# Design review: a minibinder for a DUF1905 domain

The most distinctive residue of this site is a tryptophan exposed on a loop, with a phenylalanine beside it and two more tryptophans close by. It belongs to a DUF1905 domain-containing protein from the Bacteroidota/Chlorobiota group. Structures and outcomes alike are computed here; no assay stands behind them.

Target sequence: MNNELPQKPLVDQDYVLQKYPGKGGWTFAAIPQIQQDKHAWFGWVKVRGSIDGYEIANYHLMPMGNGTLFLPVKAEIRKKIGKQEGDSVHVVLYSEELPTVAADDFMLCLQDDPVACENYRKLSAEEQKSITDWIYAARRDDQKVERIAQALDKLSN

Starting binder, 65 residues: QNWPMPESEKELEAFLEEARKYARELAEERSYLSGKQKERFFQIAAKLMEPEARAAFKEYSPLNQ

In silico complex, binder last:
């Protein structure tokens, strides 16, 4: 059941399948219209949509090392759509804006640090909120993780 | 998780190589941290990130030497 509001696709066009020239040998479509997400791990962009009508979800566009993202088209998809390197495929992609560091992630880390967890529970609600607000104000996932680490260190001194 | 799986050993190796580069850059940006502080950063990162990215951080972690 799809309860989402209609979204404008990031791309809705044809691409020629290529073989990745570096290591790995991926069969892929280069997607220059979509830029790396500097806020996410590795700059990955998570997408959903379709490749020649074959639906995909929770799919990642990957950097090629030159700043361009590519859509790997794995063998099971190629077999089902009957396409290979050199063929054209119709690609429709939408963003999947899923949080990579969720509000409960700090609590998960506290569970693994009994001293920090106990000291955190002793803090006032205002102090607790100050810590979580600071952690989740970070824009990048790696910065959020560093703030979690700093909070745990301070709480477990 | 329907993250695209590598289809071959070459694809897996290329994925891990890119992930190692990224992990190295993260560690270099944090040169002010001690080795233990970096270990904690990568342990937490590995705990919280998607499974595909976790493999790359696992290989970098000093605890997995």
């Amino acid at each position: 059941m799809n309860n989402e509001l209609p979204q404008k696709p990031l791309v809705d066009q044809d691409y020629v399948l290529q073989k990745y020239p570096g290591k790995g040998g991926w069969t892929f479509a280069a997607i220059p219209q979509i830029q790396q997400d500097k806020h996410a791990w590795f700059g990955w962009v998570k997408v959903r949509g379709s490749i020649d009508g074959y639906e995909i979800a929770n799919y990642h566009l990957m950097p090629m090392g030159n700043g361009t993202l590519f859509l790997p088209v794995k063998a099971e998809i190629r077999k089902k759509i009957g396409k290979q390197e050199g063929d054209s495929v119709h690609v429709v992609l939408y963003s999947e804006e899923l949080p990579t560091v969720a509000a409960d992630d700090f609590m998960l880390c506290l569970q693994d640090d009994p001293v920090a967890c106990e000291n955190y529970r002793k803090l006032s609600a205002e102090e607790q909120k100050s810590i979580t607000d600071w952690i989740y104000a970070a824009r990048r996932d790696d910065q959020k993780v560093e703030r979690i680490a700093q909070a745990l260190d301070k709480l477990s001194n | 998780q329907n993250w695209p799986m590598p289809e071959s050993e070459k694809e897996l190796e290329a994925f891990l190589e890119e992930a190692r580069k990224y992990a190295r850059e993260l560690a270099e940006e944090r040169s002010y941290l001690s080795g233990k502080q970096k270990e904690r950063f990568f342990q937490i990162a590995a705990k919280l990130m998607e499974p595909e990215a976790r493999a790359a951080f696992k290989e970098y972690s000093p605890l997995n030497q």

That tryptophan is the target's W41, its neighbor is F42, and W44 and W26 complete the aromatic surface. Around it lie acidic helix residues (D105, D112, D142, E146, D153) and a few basic ones (K23, K74, R140). The starting binder lays two helices and its loop ends over this ground. From helix 1, Y22 and L26 rest on W41; from helix 2, A45, M49 and F57 do the same. Binder R30, R40 and K47 form salt bridges with the acidic helices. This design is the first baseline, and each mutant below is compared with the baseline of its moment.

## 1. P4E and E59K

The P4E, E59K variant of this binder is predicted to be a far stronger binder than the baseline. In the N-terminal loop, P4 sits on the target's Y59, while E4 sits against G65. Near the end of helix 2, E59 has no steady partner; K59 hydrogen-bonds to the backbone of N58 and lies on Y59. The pose also shifts, bringing binder W3 onto F42 and M5 onto W26 and W44. That added aromatic contact may help, but the two mutations cannot be credited separately. Both are carried forward.

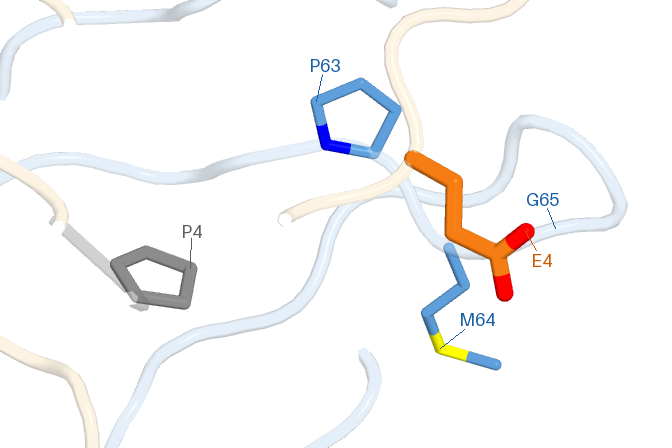
The P4E mutation near target residues P63, M64 and G65, with the old side chain gray, the new one orange and the target blue. In every panel, a dashed line is a polar contact in that particular model; the text goes by what most predictions agree on, which may be fewer bonds.

## 2. L33V and S61Y

Once L33V and S61Y are in the sequence, affinity is predicted to be much lower. L33, in the loop between the helices, only grazes the target's E146 and Q150, and V33 has no steady contact. S61, just past helix 2, rests on W26, but Y61 finds no lasting place on the target. Binder M5 also leaves W44 and F70. The bulk of tyrosine may not suit position 61, though the pair leaves the blame unassigned. The baseline stays.

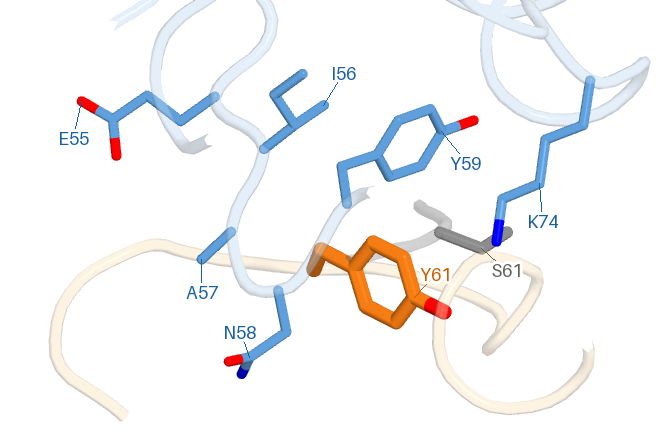
The S61Y mutation beside target residues E55, I56, A57, N58, Y59 and K74.

## 3. P62K

Relative to the baseline, P62K is not predicted to alter the association with the target. In the C-terminal loop, P62 covers G24, G25 and W26; K62 holds none of them steadily. Elsewhere, binder E7 gains a hydrogen bond to W26 and R30 settles on E146, while Y60 and Q65 both lose K74. The new contacts may offset the lost ones. The mutation is not kept.

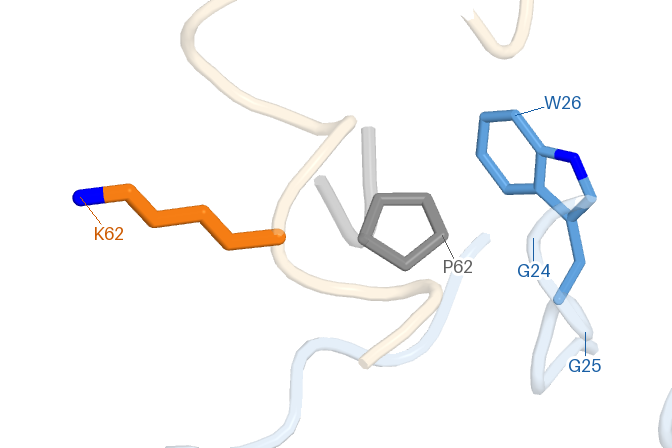
The P62K mutation by target residues G24, G25 and W26.

## 4. A19V

The A19V variant of this binder is predicted to be no different from the baseline in binding. A19 is on the face of helix 1 that meets F42, and V19 meets the same residue. Valine is larger and still nonpolar, so it probably preserves the character of this contact without adding a new one. The baseline keeps its alanine.

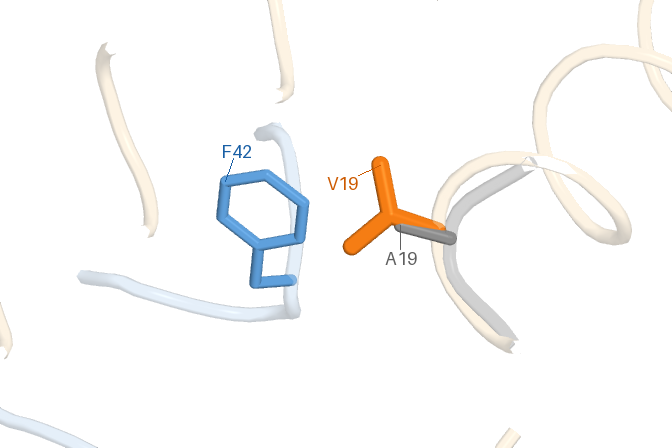
The A19V mutation against the target's F42.

## 5. Y22F

Once Y22F is in the sequence, affinity is predicted to be unchanged. Y22, farther along helix 1, lies on W41, and F22 does too. The mutation removes only a hydroxyl, which has no recorded hydrogen bond to the target in this baseline, so the aromatic ring is probably what counts here. Binder E4 gains a salt bridge with K23, and M5 loses F70. Y22 stays.

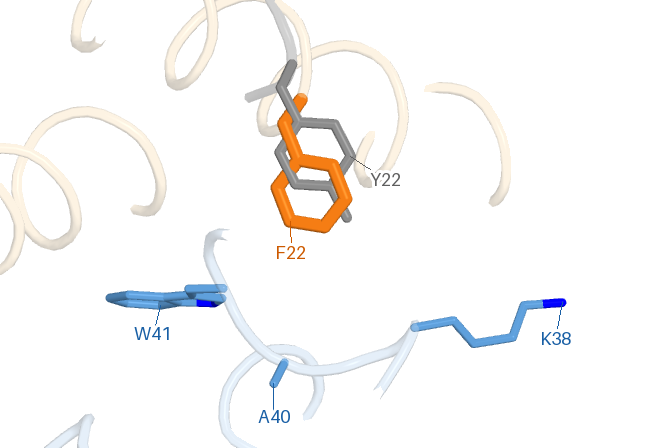
The Y22F mutation near target residues K38, A40 and W41.

## 6. E7K

Relative to the baseline, E7K is predicted to weaken the association with the target greatly. E7, in the loop before helix 1, sits against K23 and W26. K7 moves to G24 and the pose shifts: W3 leaves F42, E4 leaves G65 and M5 leaves W26. New contacts from P6 to W26 and from Y22 to F42 do not make up for this. A positive side chain is likely a poor match for K23. The baseline stands.

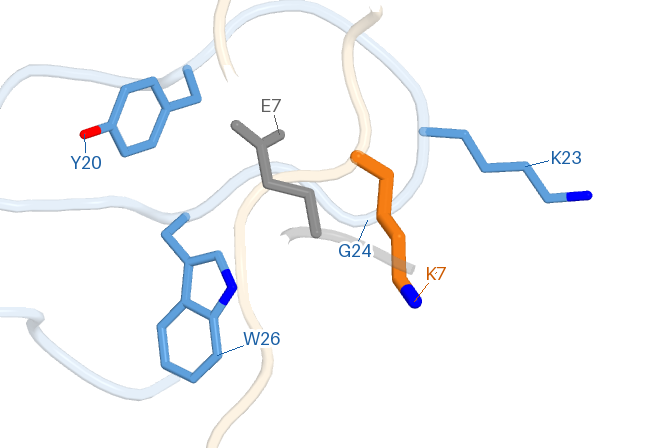
The E7K mutation beside target residues Y20, K23, G24 and W26.

## 7. A56G

The A56G variant of this binder is predicted to be a far weaker binder than the baseline. A56, late in helix 2, rests on W44; G56 offers only a passing touch to M62. Again W3 loses F42, E4 loses G65 and M5 loses W26, even as F15 reaches W44 and E11 gains hydrogen bonds to W26 and the backbone of G24. Glycine lacks the methyl group that meets the tryptophan, which may be the root of the loss. A56 remains.

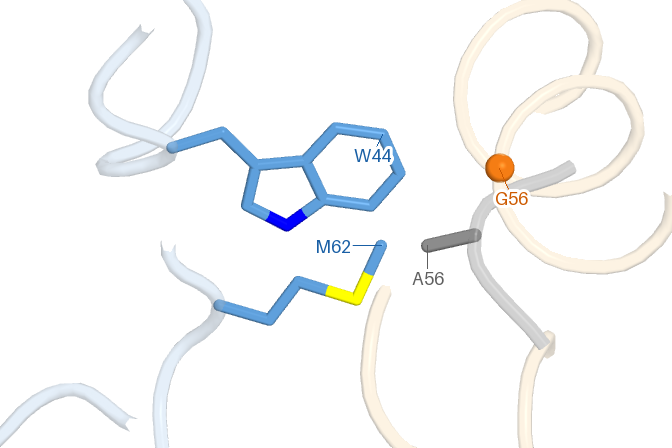
The A56G mutation near target residues W44 and M62.

## 8. E7D

Once E7D is in the sequence, affinity is predicted to be much lower. E7 holds K23 and W26, whereas D7 moves to K74 and A75, hydrogen-bonding to the backbone of A75. The pose shifts, and W3, E4 and M5 give up F42, G65 and W26, respectively. Aspartate keeps the negative charge, so charge alone does not secure this position; the shorter side chain may be unable to hold the same place. E7 stays in the baseline.

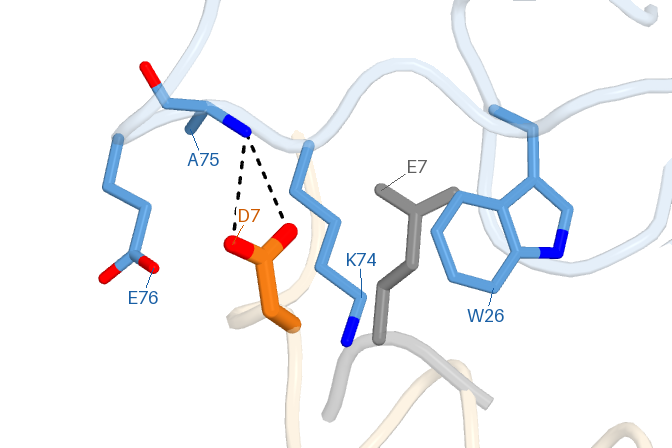
The E7D mutation beside target residues W26, K74, A75 and E76.

## 9. P51R

Relative to the baseline, P51R is predicted to strengthen the association with the target. P51, in helix 2, has no steady contact with the target. R51 forms a salt bridge with D105 and hydrogen-bonds to the backbone of T100. Some contacts are lost elsewhere: M5 with F70, R40's salt bridge with D153, and K47 with L108. The gain plausibly comes from putting a side chain that reaches the target where none did before. P51R joins P4E and E59K in the new baseline.

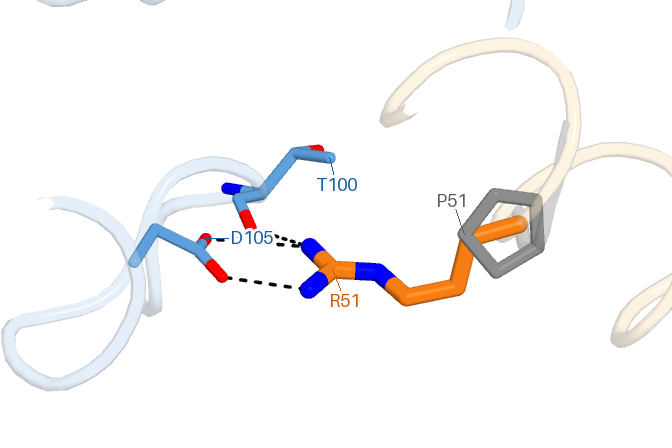
The P51R mutation facing target residues T100 and D105.

## 10. E11K and A56P

The E11K, A56P variant of this binder is predicted to be a weaker binder than the baseline. In helix 1, E11 forms a salt bridge with K23, while K11 merely brushes W26. In helix 2, A56 lies on W44, but P56 turns to N58. The pose shifts, and M5 loses W26 and M62 although F15 gains W44 and M62. Replacing a salt bridge with a like charge is an obvious likely cost at position 11, but the share of each mutation is unknown. Neither is kept.

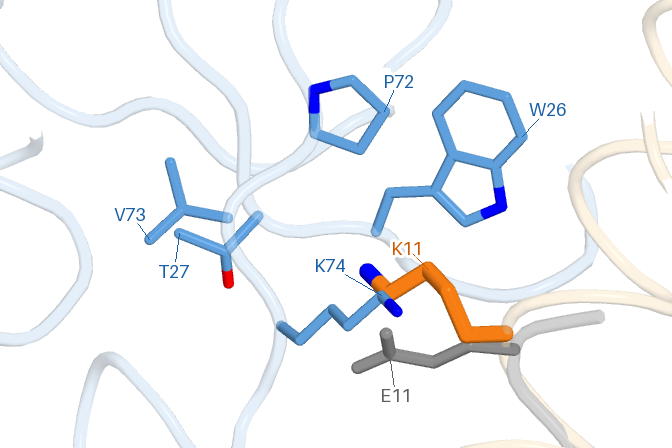
The E11K mutation near target residues W26, T27, P72, V73 and K74.

## 11. K36E and R51H

Once K36E and R51H are in the sequence, affinity is predicted to be unchanged. At the start of helix 2, K36 only skims D153, and E36 has no steady partner. R51 gives up its salt bridge with D105 and its hydrogen bond to the backbone of T100, while H51 rests on L108. Binder N2 and W3 also gain hydrogen bonds to the target. Contact with L108 may partly stand in for the lost polar ones, though a paired mutant cannot prove it. The baseline keeps K36 and R51.

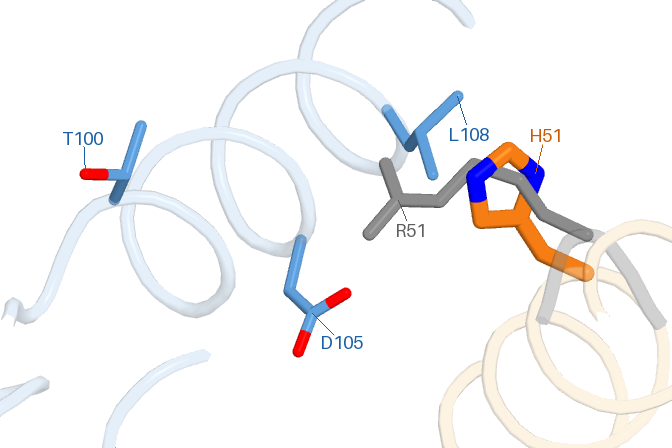
The R51H mutation beside target residues T100, D105 and L108.

## 12. R40N and E52M

Relative to the baseline, R40N with E52M is not predicted to alter the association with the target. R40, in helix 2, has a salt bridge with D113, a hydrogen bond to S156 and contacts with A149, L152 and D153. N40 keeps only A149, including a hydrogen bond to its backbone. E52 touches W41 and T100; M52 spreads over W41, F42 and W44. Nonpolar methionine suits those aromatics and may offset the loss at position 40. Neither mutation is carried forward.

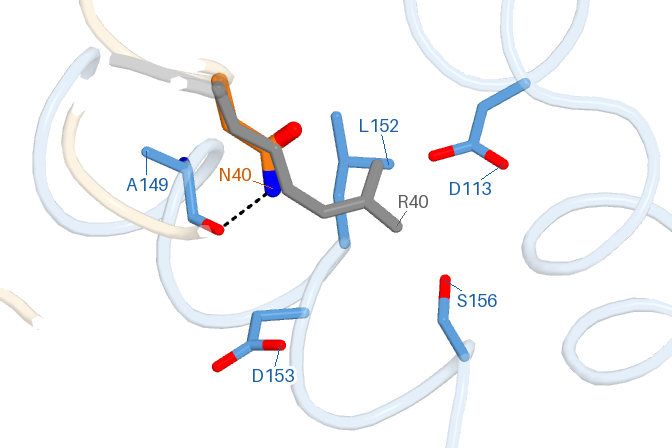
The R40N mutation near target residues D113, A149, L152, D153 and S156.

## 13. Q37E and P62L

The Q37E, P62L variant of this binder is predicted to be no different from the baseline in binding. Early in helix 2, Q37 hydrogen-bonds to D153; E37 remains against it, now as a like charge. P62 covers G24, G25 and W26, while L62 holds nothing steadily. Binder N2 gains contacts with Q36, P63 and G65 of the target, which may compensate. The baseline is unchanged.

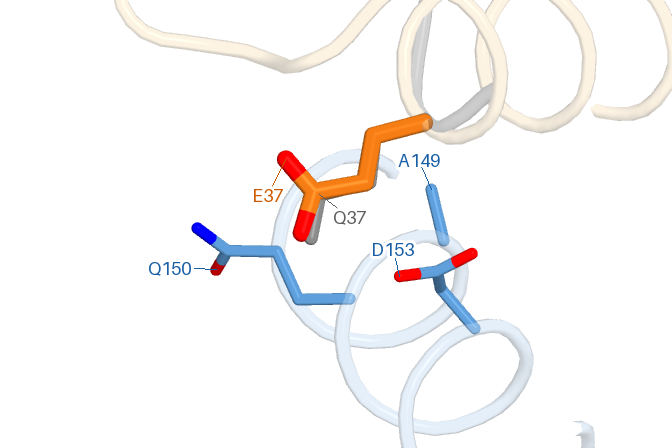
The Q37E mutation by target residues A149, Q150 and D153.

## 14. F41Y and I44L

Once F41Y and I44L are in the sequence, affinity is predicted to be unchanged. Both positions are in helix 2. F41 and Y41 alike lie on V145 and E146. I44 fits among C109, V145, I148 and A149, and L44 keeps all but A149. These are close swaps, an aromatic for an aromatic and one branched nonpolar side chain for another, which probably explains the level result. The baseline retains F41 and I44.

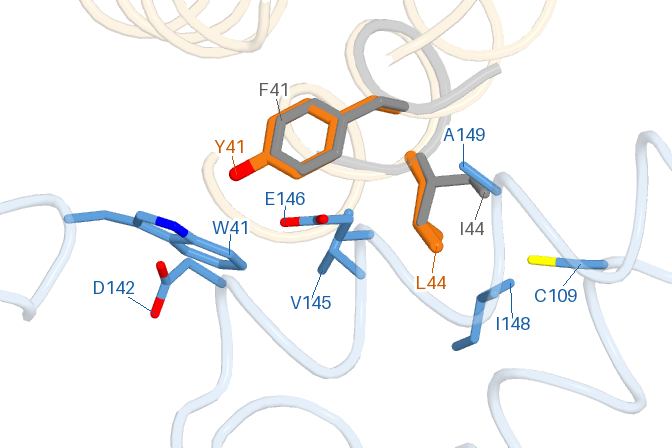
The I44L and F41Y mutations among target residues W41, C109, D142, V145, E146, I148 and A149.

## 15. F15L and R30L

Relative to the baseline, F15L with R30L is not predicted to alter the association with the target. F15 and L15 both rest on F42 from helix 1. In the loop after that helix, R30 forms salt bridges with D142 and E146 but also sits near the like-charged R140; L30 only brushes E146. Relief from R140 may balance the lost salt bridges. Neither mutation is adopted.

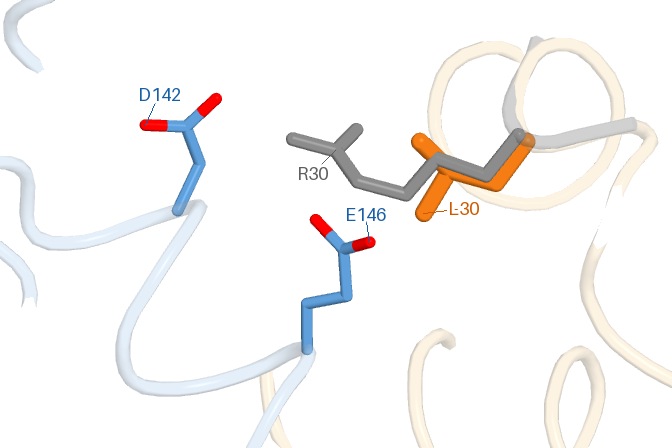
The R30L mutation near target residues D142 and E146.

## 16. E52F

The E52F variant of this binder is predicted to be a far weaker binder than the baseline. E52 touches W41 and T100, whereas F52 covers W41, F42, W44 and H60. R51 also gains a salt bridge with D104. Against this, L33 leaves E146 and Q150, and Q37 loses its hydrogen bond to D153. The contacts do not explain so large a drop; phenylalanine's bulk may carry a cost they do not show. E52 stays.

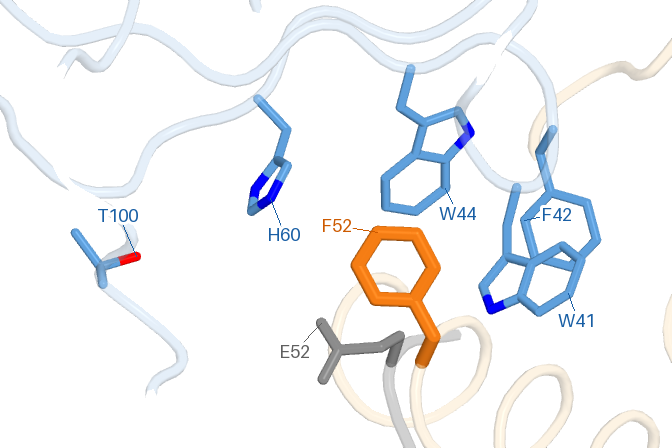
The E52F mutation beside target residues W41, F42, W44, H60 and T100.

## 17. F41L and Y60H

Once F41L and Y60H are in the sequence, affinity is predicted to be lower. L41 keeps V145 and E146 and adds A149. At the end of helix 2, binder Y60 touches W26, Y59, H60, M62, P72 and K74 of the target, with hydrogen bonds to the H60 side chain and backbone. Its histidine replacement loses K74 and the backbone hydrogen bond. The smaller ring may reach less well, but the mutations are not separated. The baseline stands.

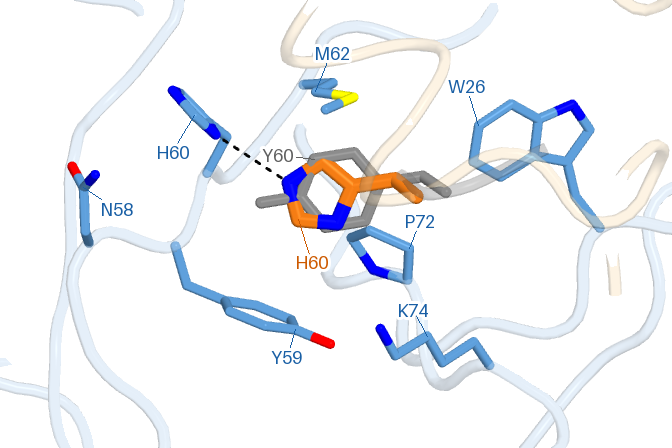
The Y60H mutation near target residues W26, N58, Y59, H60, M62, P72 and K74.

## The final design

The best design overall carries P4E, E59K and P51R, and is predicted to bind far more strongly than the starting binder.

Final sequence: QNWEMPESEKELEAFLEEARKYARELAEERSYLSGKQKERFFQIAAKLMEREARAAFKKYSPLNQ

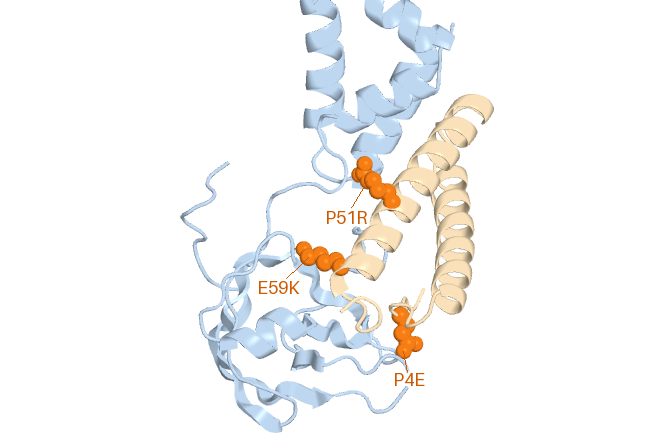
The whole final complex, with the target pale blue, the binder pale orange and the side chains that differ from the start shown as orange spheres.

## What this target wants from a binder

The predictions favor a binder that covers the aromatic surface and meets the charged residues around it. Position 7 is the most exacting: glutamate sits against K23 and W26, and both lysine and the shorter aspartate are predicted to be far worse. At position 56, keep a small alanine on W44; glycine costs much, and proline also falls short, though only alongside E11K. Position 60 appears to want tyrosine, with the doubt that histidine was tried only with F41L.

Arginine at 51, facing D105 and T100, is predicted to improve on proline, yet histidine holds level when paired with K36E, so the salt bridge may not be essential. Glutamate at 4 and lysine at 59 are favored as a pair.

Other positions are more forgiving. Position 19 accepts alanine or valine against F42, and position 22 accepts either aromatic ring on W41. Position 62 tolerates lysine, and leucine alongside Q37E. Nonpolar side chains at 15, 41 and 44 also allow close swaps in paired mutants, although F41L appears in a weaker pair.

Avoid phenylalanine at 52, however inviting the nearby aromatics look; methionine there is level only in company with R40N. Be wary of L33V with S61Y, whose large predicted loss has no single owner. Above all, more contact is not reliably better: a mutation can gain neighbors and still be predicted to bind worse.